# Minibinder design review: an Actinomycetes phosphopantetheine-binding protein

Target sequence: MHEEVRAVLRTVPKLAGVVDTLPVDADLWAAGMDSLTSVHVMVRLEDHFDLQFSEDALTRDTFGSIQAIAAAVSAVVASREGVTR

Starting binder, 73 residues: MKSKEEEVKKLMESLLNYLIEKGIDLSDVDAVIYALSKFNEILKSKGFDEDERFRYMAELRKAILEARKKRKQ

Predicted structure:
């Protein structure tokens, strides 16, 4: 899951230059994440995984690291019939 | 008090209606990102902070997804 999330982040221009070198627990907001970039990531993730984040999942903490994003995606996938892991 | 929120809701509706009337493919990620970027710039010009802009952009994205579902059947 972490590497699939990293691949999605690689498609986001603001993050593309750093994502390959970031540890999964590194702070993305310190690395260049901002409000627009986080929504860009959300849209890319929702499209890639064919899912929709709940309002509870749409927080700064969710987009705080690759690890946090992967956990949020995994939780949505697990709660729906989509089991393409 | 509430007029700030109502103004944003009207802006979101206007932007969504514009996208639909222009025939923009709401499943086109690049088009959606562009729309969200313009929305963010308008909110920024109105003095909304980072947290507020994140929340409103997330709301617009959810509205776009709902509109996409209704169109696709």
């Amino acid at each position: 899951m972490h590497e699939e999330v990293r691949a999605v982040l690689r498609t986001v221009p603001k993050l593309a230059g750093v994502v390959d070198t970031l540890p999964v627990d590194a702070d993305l907001w310190a690395a260049g994440m901002d409000s627009l970039t986080s929504v860009h990531v959300m849209v890319r993730l929702e499209d890639h995984f064919d899912l929709q984040f709940s309002e509870d999942a749409l927080t700064r903490d969710t987009f705080g690291s690759i690890q946090a994003i992967a956990a949020a995606v995994s939780a949505v996938v697990a709660s729906r019939e989509g089991v393409t892991r | 008090m509430k007029s700030k929120e109502e103004e944003v809701k009207k802006l979101m509706e206007s932007l969504l209606n514009y996208l639909i009337e222009k025939g923009i493919d709401l499943s086109d990620v690049d088009a959606v990102i562009y729309a969200l970027s313009k929305f963010n710039e308008i909110l920024k010009s109105k003095g909304f902070d980072e947290d507020e802009r994140f929340r409103y952009m997330a709301e617009l994205r959810k509205a776009i997804l709902e509109a996409r579902k209704k169109r696709k059947q």

The site on this phosphopantetheine-binding protein is mostly helical. Target L36, V39, M42, V43 and L58 offer nonpolar surface, bordered by polar and charged residues including S35, H40, R44, E46, Q52, E55 and R60. The binder meets it with helices 2 and 3. All structures and binding changes here come from computational modelling, not measurement.

## M1S + M57L + A58V

This candidate is a better predicted binder than the start. On helix 3, L57 keeps methionine's contacts with target S35, L36 and V39 using a less flexible side chain. Binder A58 only grazes target M42 and L58, whereas valine rests against L58. Position 1 is off the interface. Snugger nonpolar packing is a plausible cause, though no mutation is tested alone. All three carry forward.

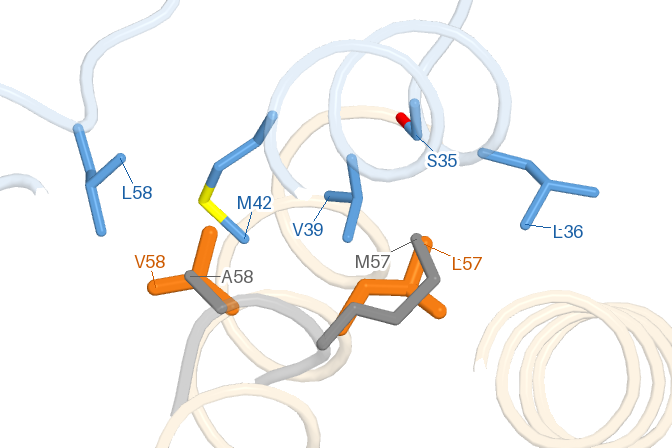
M57L and A58V beside target S35, L36, V39, M42 and L58, with old side chains gray, new ones orange and target residues blue. In every panel, a dashed line is a polar contact in that particular model; only those that persist from model to model count as bonds in the text.

## E41A + D49N

Predicted binding is essentially unchanged from the best design so far. Neither position, on helix 2 and the following loop, holds a steady target contact before or after, so the two negative charges seem to matter little. The pair is not kept.

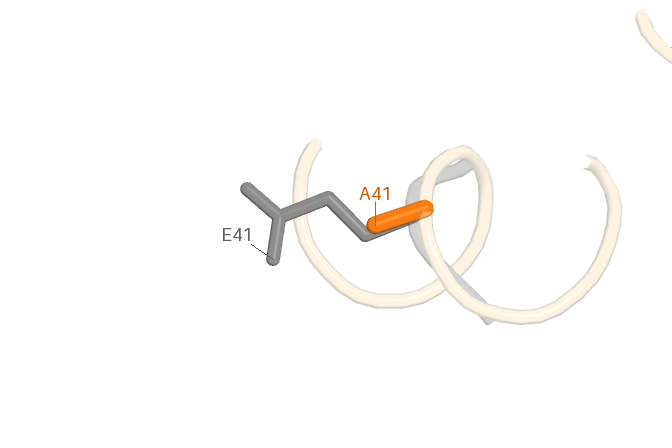
E41A, with no target residue near enough to draw.

## R61K + L65R

These helix 3 mutations are predicted to boost binding. K61 retains arginine's salt bridge to target E46 and its contacts with M42 and V43, while also reaching V39 and L58. Where binder L65 simply lies against target Q52, arginine adds a hydrogen bond to it and a salt bridge to E46. Binder F54 also trades target V39 for W29, M42 and R60.

Long basic side chains probably suit this edge because their carbon stems cover nonpolar surface while their tips meet the acid. The pair shares the credit and joins the best design so far.

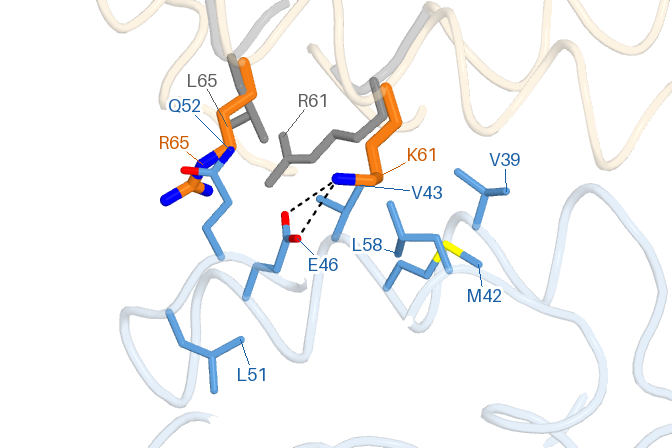
R61K and L65R among target V39, M42, V43, E46, L51, Q52 and L58.

## V32F + I33Q

The result is a much poorer predicted binder, and it is discarded. On helix 2, F32 touches target V43 as valine does. Q33 stays against target H40 and hydrogen bonds to R44, but gives up isoleucine's contact with V43. Binder V29 loses target V43, R44 and D47. The bulky ring or the polar glutamine may unsettle this end of the helix, despite a new salt bridge from binder R65 to target D47.

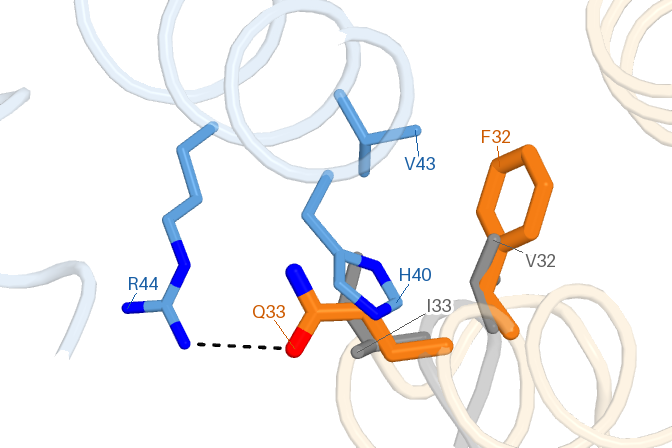
V32F and I33Q near target H40, V43 and R44.

## V8A + K10A + I33V

This candidate is predicted to bind about as well as the best design so far, which stays. The helix 1 positions, 8 and 10, have no steady target contact. The shorter V33 keeps target H40 but no longer reaches V43, suggesting that this particular contact is dispensable.

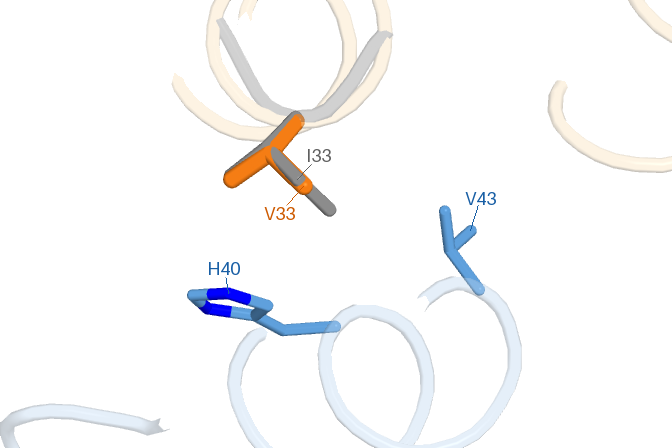
I33V next to target H40 and V43.

## I33Y + F54P + K72R

Together these are predicted to diminish binding sharply, and are dropped. Binder F54 on helix 3 nestles among target W29, S35, S38, M42, L58, T59 and R60; proline retains only S35 and L58. Y33 keeps target H40 and exchanges V43 for L36, while position 72 stays clear of the target. Binder D51 also loses its salt bridge to target R60. Proline is the likeliest culprit, since it removes the ring and disrupts helical hydrogen bonding, but tyrosine may contribute.

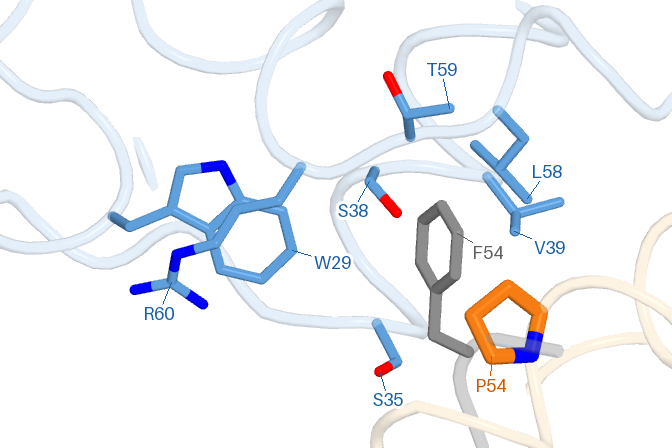
F54P with target W29, S35, S38, V39, L58, T59 and R60.

## E21S + L60F

The prediction hardly moves, and neither mutation is adopted. These positions on helices 1 and 3 lack steady target contacts in either form. Binder V29 slips off target V43, and binder K61 and K62 off target L58, at no evident cost, so small contact losses need cautious reading.

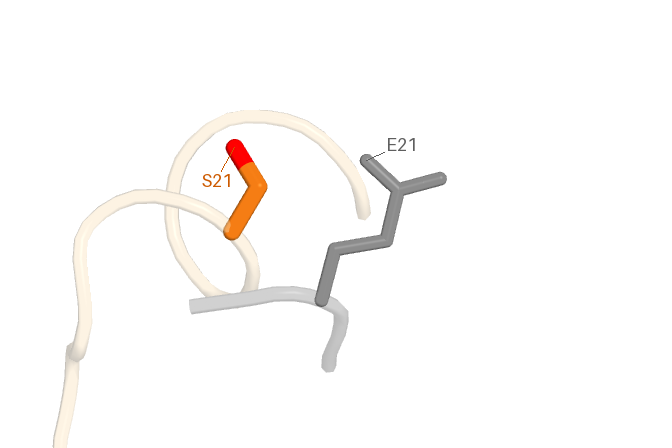
E21S, with no target residue within drawing range.

## V29I + I33L

These conservative helix 2 mutations leave predicted binding level. I29 covers target V43, R44 and D47, as valine does. L33 keeps target H40 and V43 and adds a hydrogen bond from its backbone to H40. Binder L36 and S37 also engage H40, while binder D30 loses its salt bridge to target R44. Similar aliphatic side chains appear interchangeable here, and the best design so far stands.

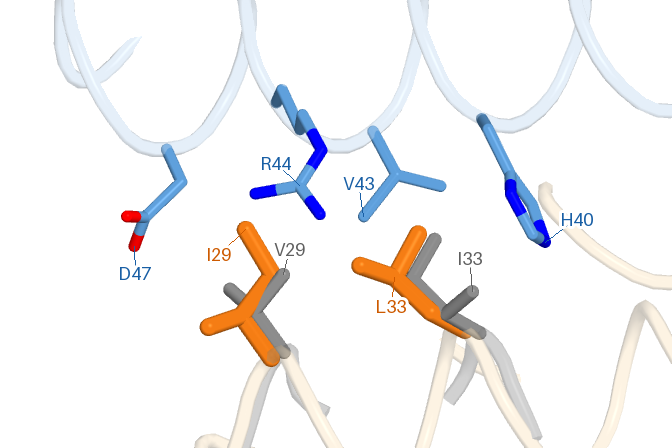
V29I and I33L alongside target H40, V43, R44 and D47.

## N40V + V58W

This pair makes a far poorer predicted binder and is rejected. V40 on helix 2 keeps asparagine's contact with target L36 and adds V39. Binder V58 sits against target M42 and L58, but tryptophan leaves M42 and lies along S54, E55 and L58. The pose shifts, and binder E50 loses backbone-mediated hydrogen bonds with target S35 while gaining a salt bridge to R60. The large ring may not fit where valine does.

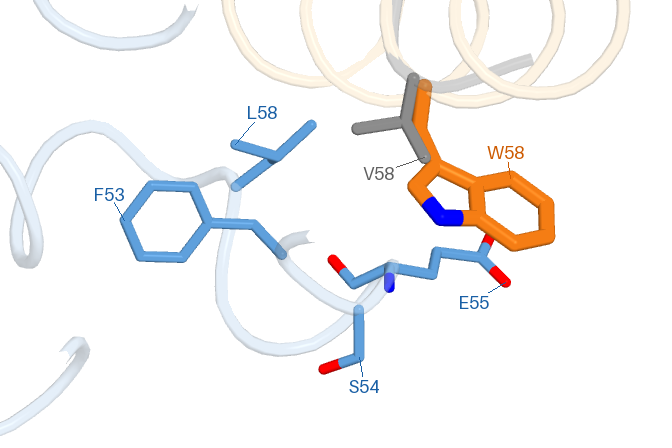
V58W near target F53, S54, E55 and L58, with the old binder laid onto the new pose.

## D30G + N40D

Predicted binding holds steady, so the pair is not carried forward. Glycine removes the salt bridge from binder D30 to target R44, and D40 touches target L36 much as asparagine does. Binder R53 gains contact with target S35, and binder E50 no longer sits close to the like-charged target D34. Either the salt bridge contributes little or these changes offset it.

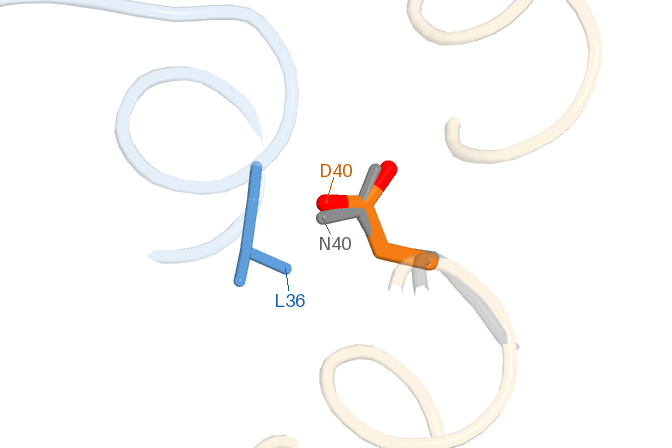
N40D beside target L36.

## S37N + R65I + K69L

This combination is predicted to diminish binding and is set aside. On helix 2, S37 only brushes target L36, whereas asparagine hydrogen bonds to H40. On helix 3, I65 still touches target Q52 but cannot make arginine's hydrogen bond to it or the salt bridge to E46. L69 forfeits lysine's hydrogen bond to Q52. Stripping polar partners from this edge probably outweighs the new bond.

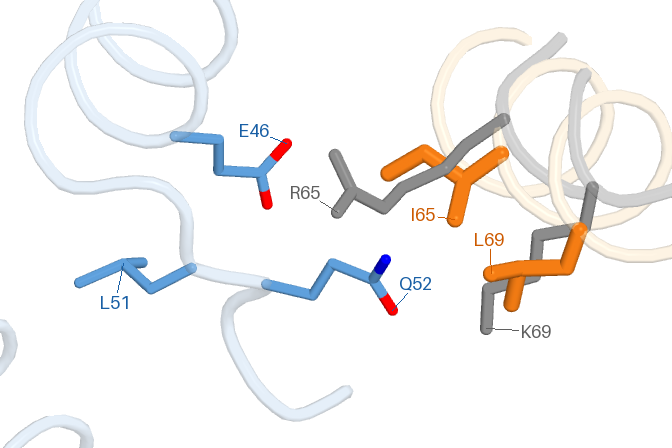
R65I and K69L near target E46, L51 and Q52.

## L36Q + F54Y + K62R

The candidate is a much poorer predicted binder than the best design so far, and is not kept. Binder Q36 still meets target V39, but places an amide against a nonpolar side chain. Y54 keeps target W29, S35 and M42 and hydrogen bonds to the backbone of L58 and T59, yet loses S38 and R60. R62 touches target E55 without lysine's salt bridge or its contact with L58. Any of these could hurt, and the new hydrogen bonds do not rescue the combination.

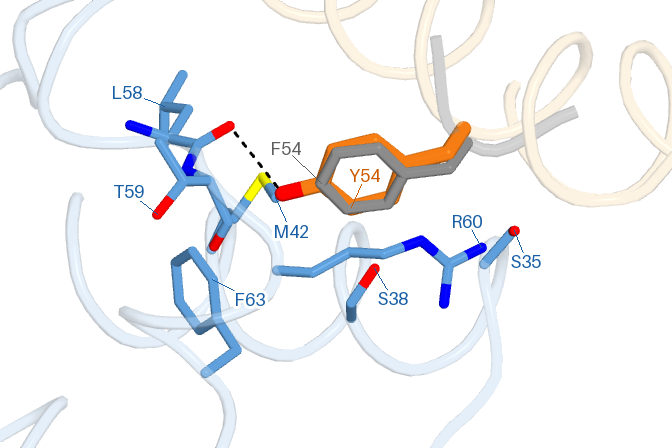
F54Y among target S35, S38, M42, L58, T59, R60 and F63.

## F54Y + K62R + R65K

This set is also predicted to diminish binding, though less steeply, and is dropped. Y54 touches target S35, M42 and L58 and hydrogen bonds to the L58 backbone, but loses W29, S38, T59 and R60. R62 exchanges the salt bridge with target E55 for a hydrogen bond to the backbone of target F53. K65 preserves the salt bridge to target E46, while its hydrogen bond moves from Q52 to the L51 backbone.

The tyrosine hydroxyl may shift the ring from its seat, but F54Y is never separated from K62R. The milder loss is consistent with L36Q doing additional harm in the previous candidate.

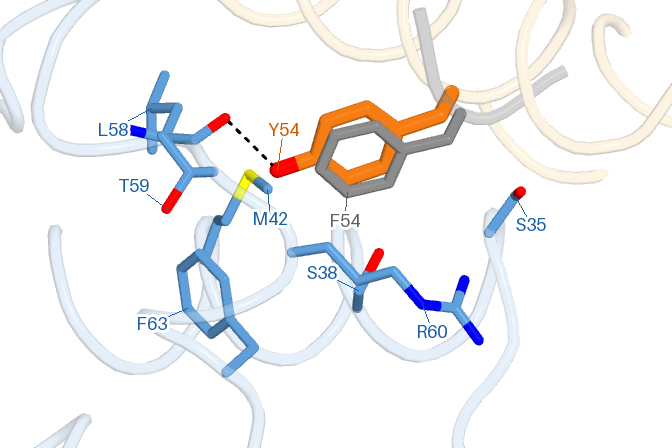
F54Y with target S35, S38, M42, L58, T59, R60 and F63.

## N40Y + L57Y + V58Y

The three tyrosines give a far poorer predicted binder and are discarded. Y40 keeps target L36 and adds S35, while Y57 holds only V39 of leucine's S35, L36 and V39. Y58, like the earlier tryptophan, leaves target M42 and lies along S54, E55 and L58. Again the pose shifts, and the backbone of binder E50 loses its hydrogen bond to target S35. The repetition suggests that aromatics crowd position 58, although both candidates also change position 40.

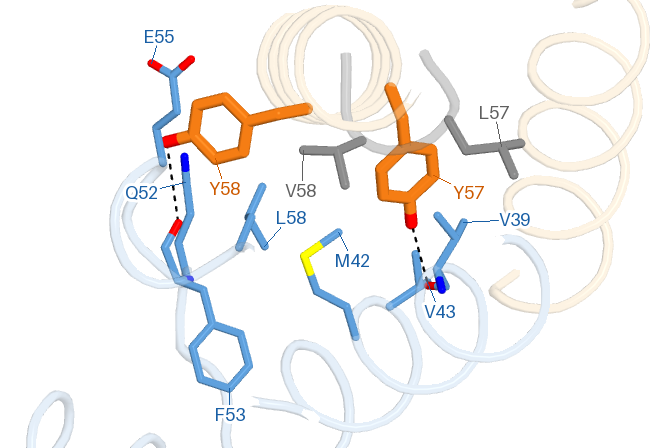
L57Y and V58Y near target V39, M42, V43, Q52, F53, E55 and L58.

## D51Q + E66S

No clear change in binding is predicted, and the best design so far remains. On helix 3, Q51 abandons aspartate's salt bridge to target R60, and S66 loses glutamate's faint contact with target Q52. The salt bridge seems expendable, perhaps because water competes well for charges at the rim.

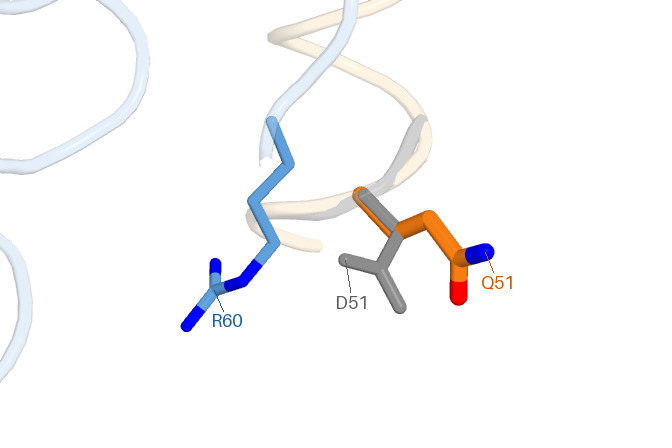
D51Q beside target R60.

## V29F + S37T + L57P

These mutations are predicted to diminish binding severely and are rejected. The complex cannot be modelled reliably, so new contacts are unknown. Proline may distort helix 3 where binder L57 covers target S35, L36 and V39. Phenylalanine may crowd valine's place against target V43, R44 and D47. S37T is a milder change at the fringe of target L36.

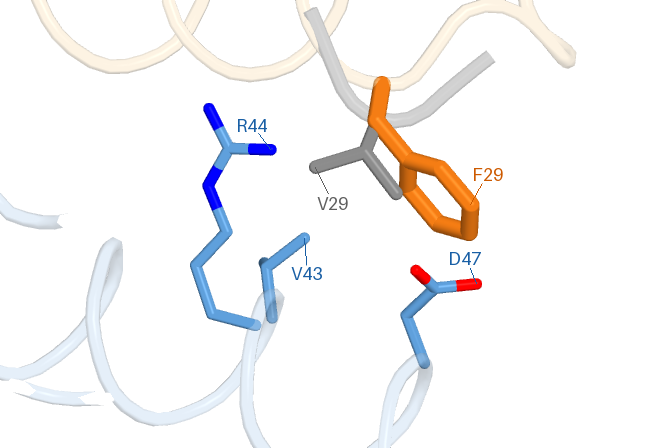
V29F with target V43, R44 and D47.

## I33K + L36D + K69E

This candidate is a much poorer predicted binder and is not adopted. Its placement on the target is too uncertain to read contacts from. Charges replace binder I33, which covers target H40 and V43, and binder L36, which covers V39. Burying them would probably be costly. K69E also reverses the charge of a hydrogen-bond partner of target Q52.

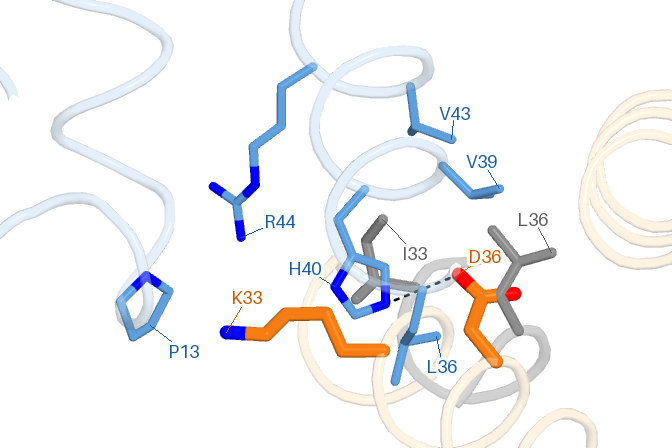
I33K and L36D near target P13, L36, V39, H40, V43 and R44.

## The final design

The best design overall carries M1S + M57L + A58V + R61K + L65R. It is a far better predicted binder than the start, with a confidently modelled interface.

Final sequence: SKSKEEEVKKLMESLLNYLIEKGIDLSDVDAVIYALSKFNEILKSKGFDEDERFRYLVELKKAIREARKKRKQ

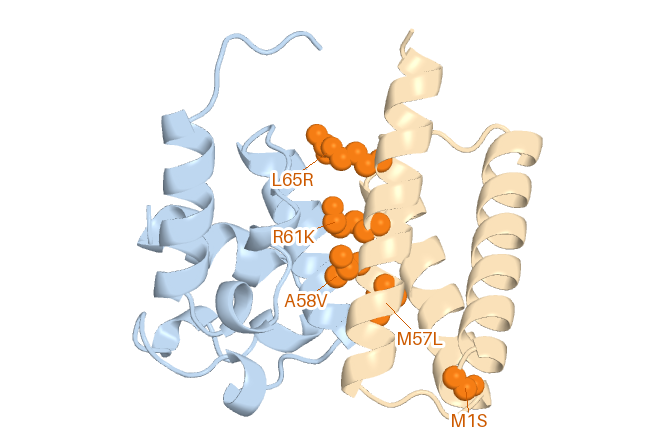
The final complex, with the target pale blue, the binder pale orange and side chains that differ from the start as orange spheres.

## What this target wants

The predictions favor a closely fitted nonpolar centre on binder helix 3: phenylalanine at 54 among target W29, M42, L58 and their neighbours, leucine at 57 over target L36 and V39, and compact valine at 58. On helix 2, they favor aliphatic side chains at 29, 32, 33 and 36, facing target V39, H40 and V43, with room for conservative swaps at 29 and 33.

Around that centre, the favored design has binder E50 hydrogen bonding to target S35, and basic K61, K62, R65 and K69 serving target E46, E55 and Q52. The salt bridges from binder D30 and D51 appear optional.

Since every candidate combines mutations, the cautions are inferences. The predictions argue against proline or tyrosine at binder 54 and 57, aromatics at 29, 32, 33 and 58, polar or charged residues at 33 and 36, and nonpolar replacements at 65 and 69.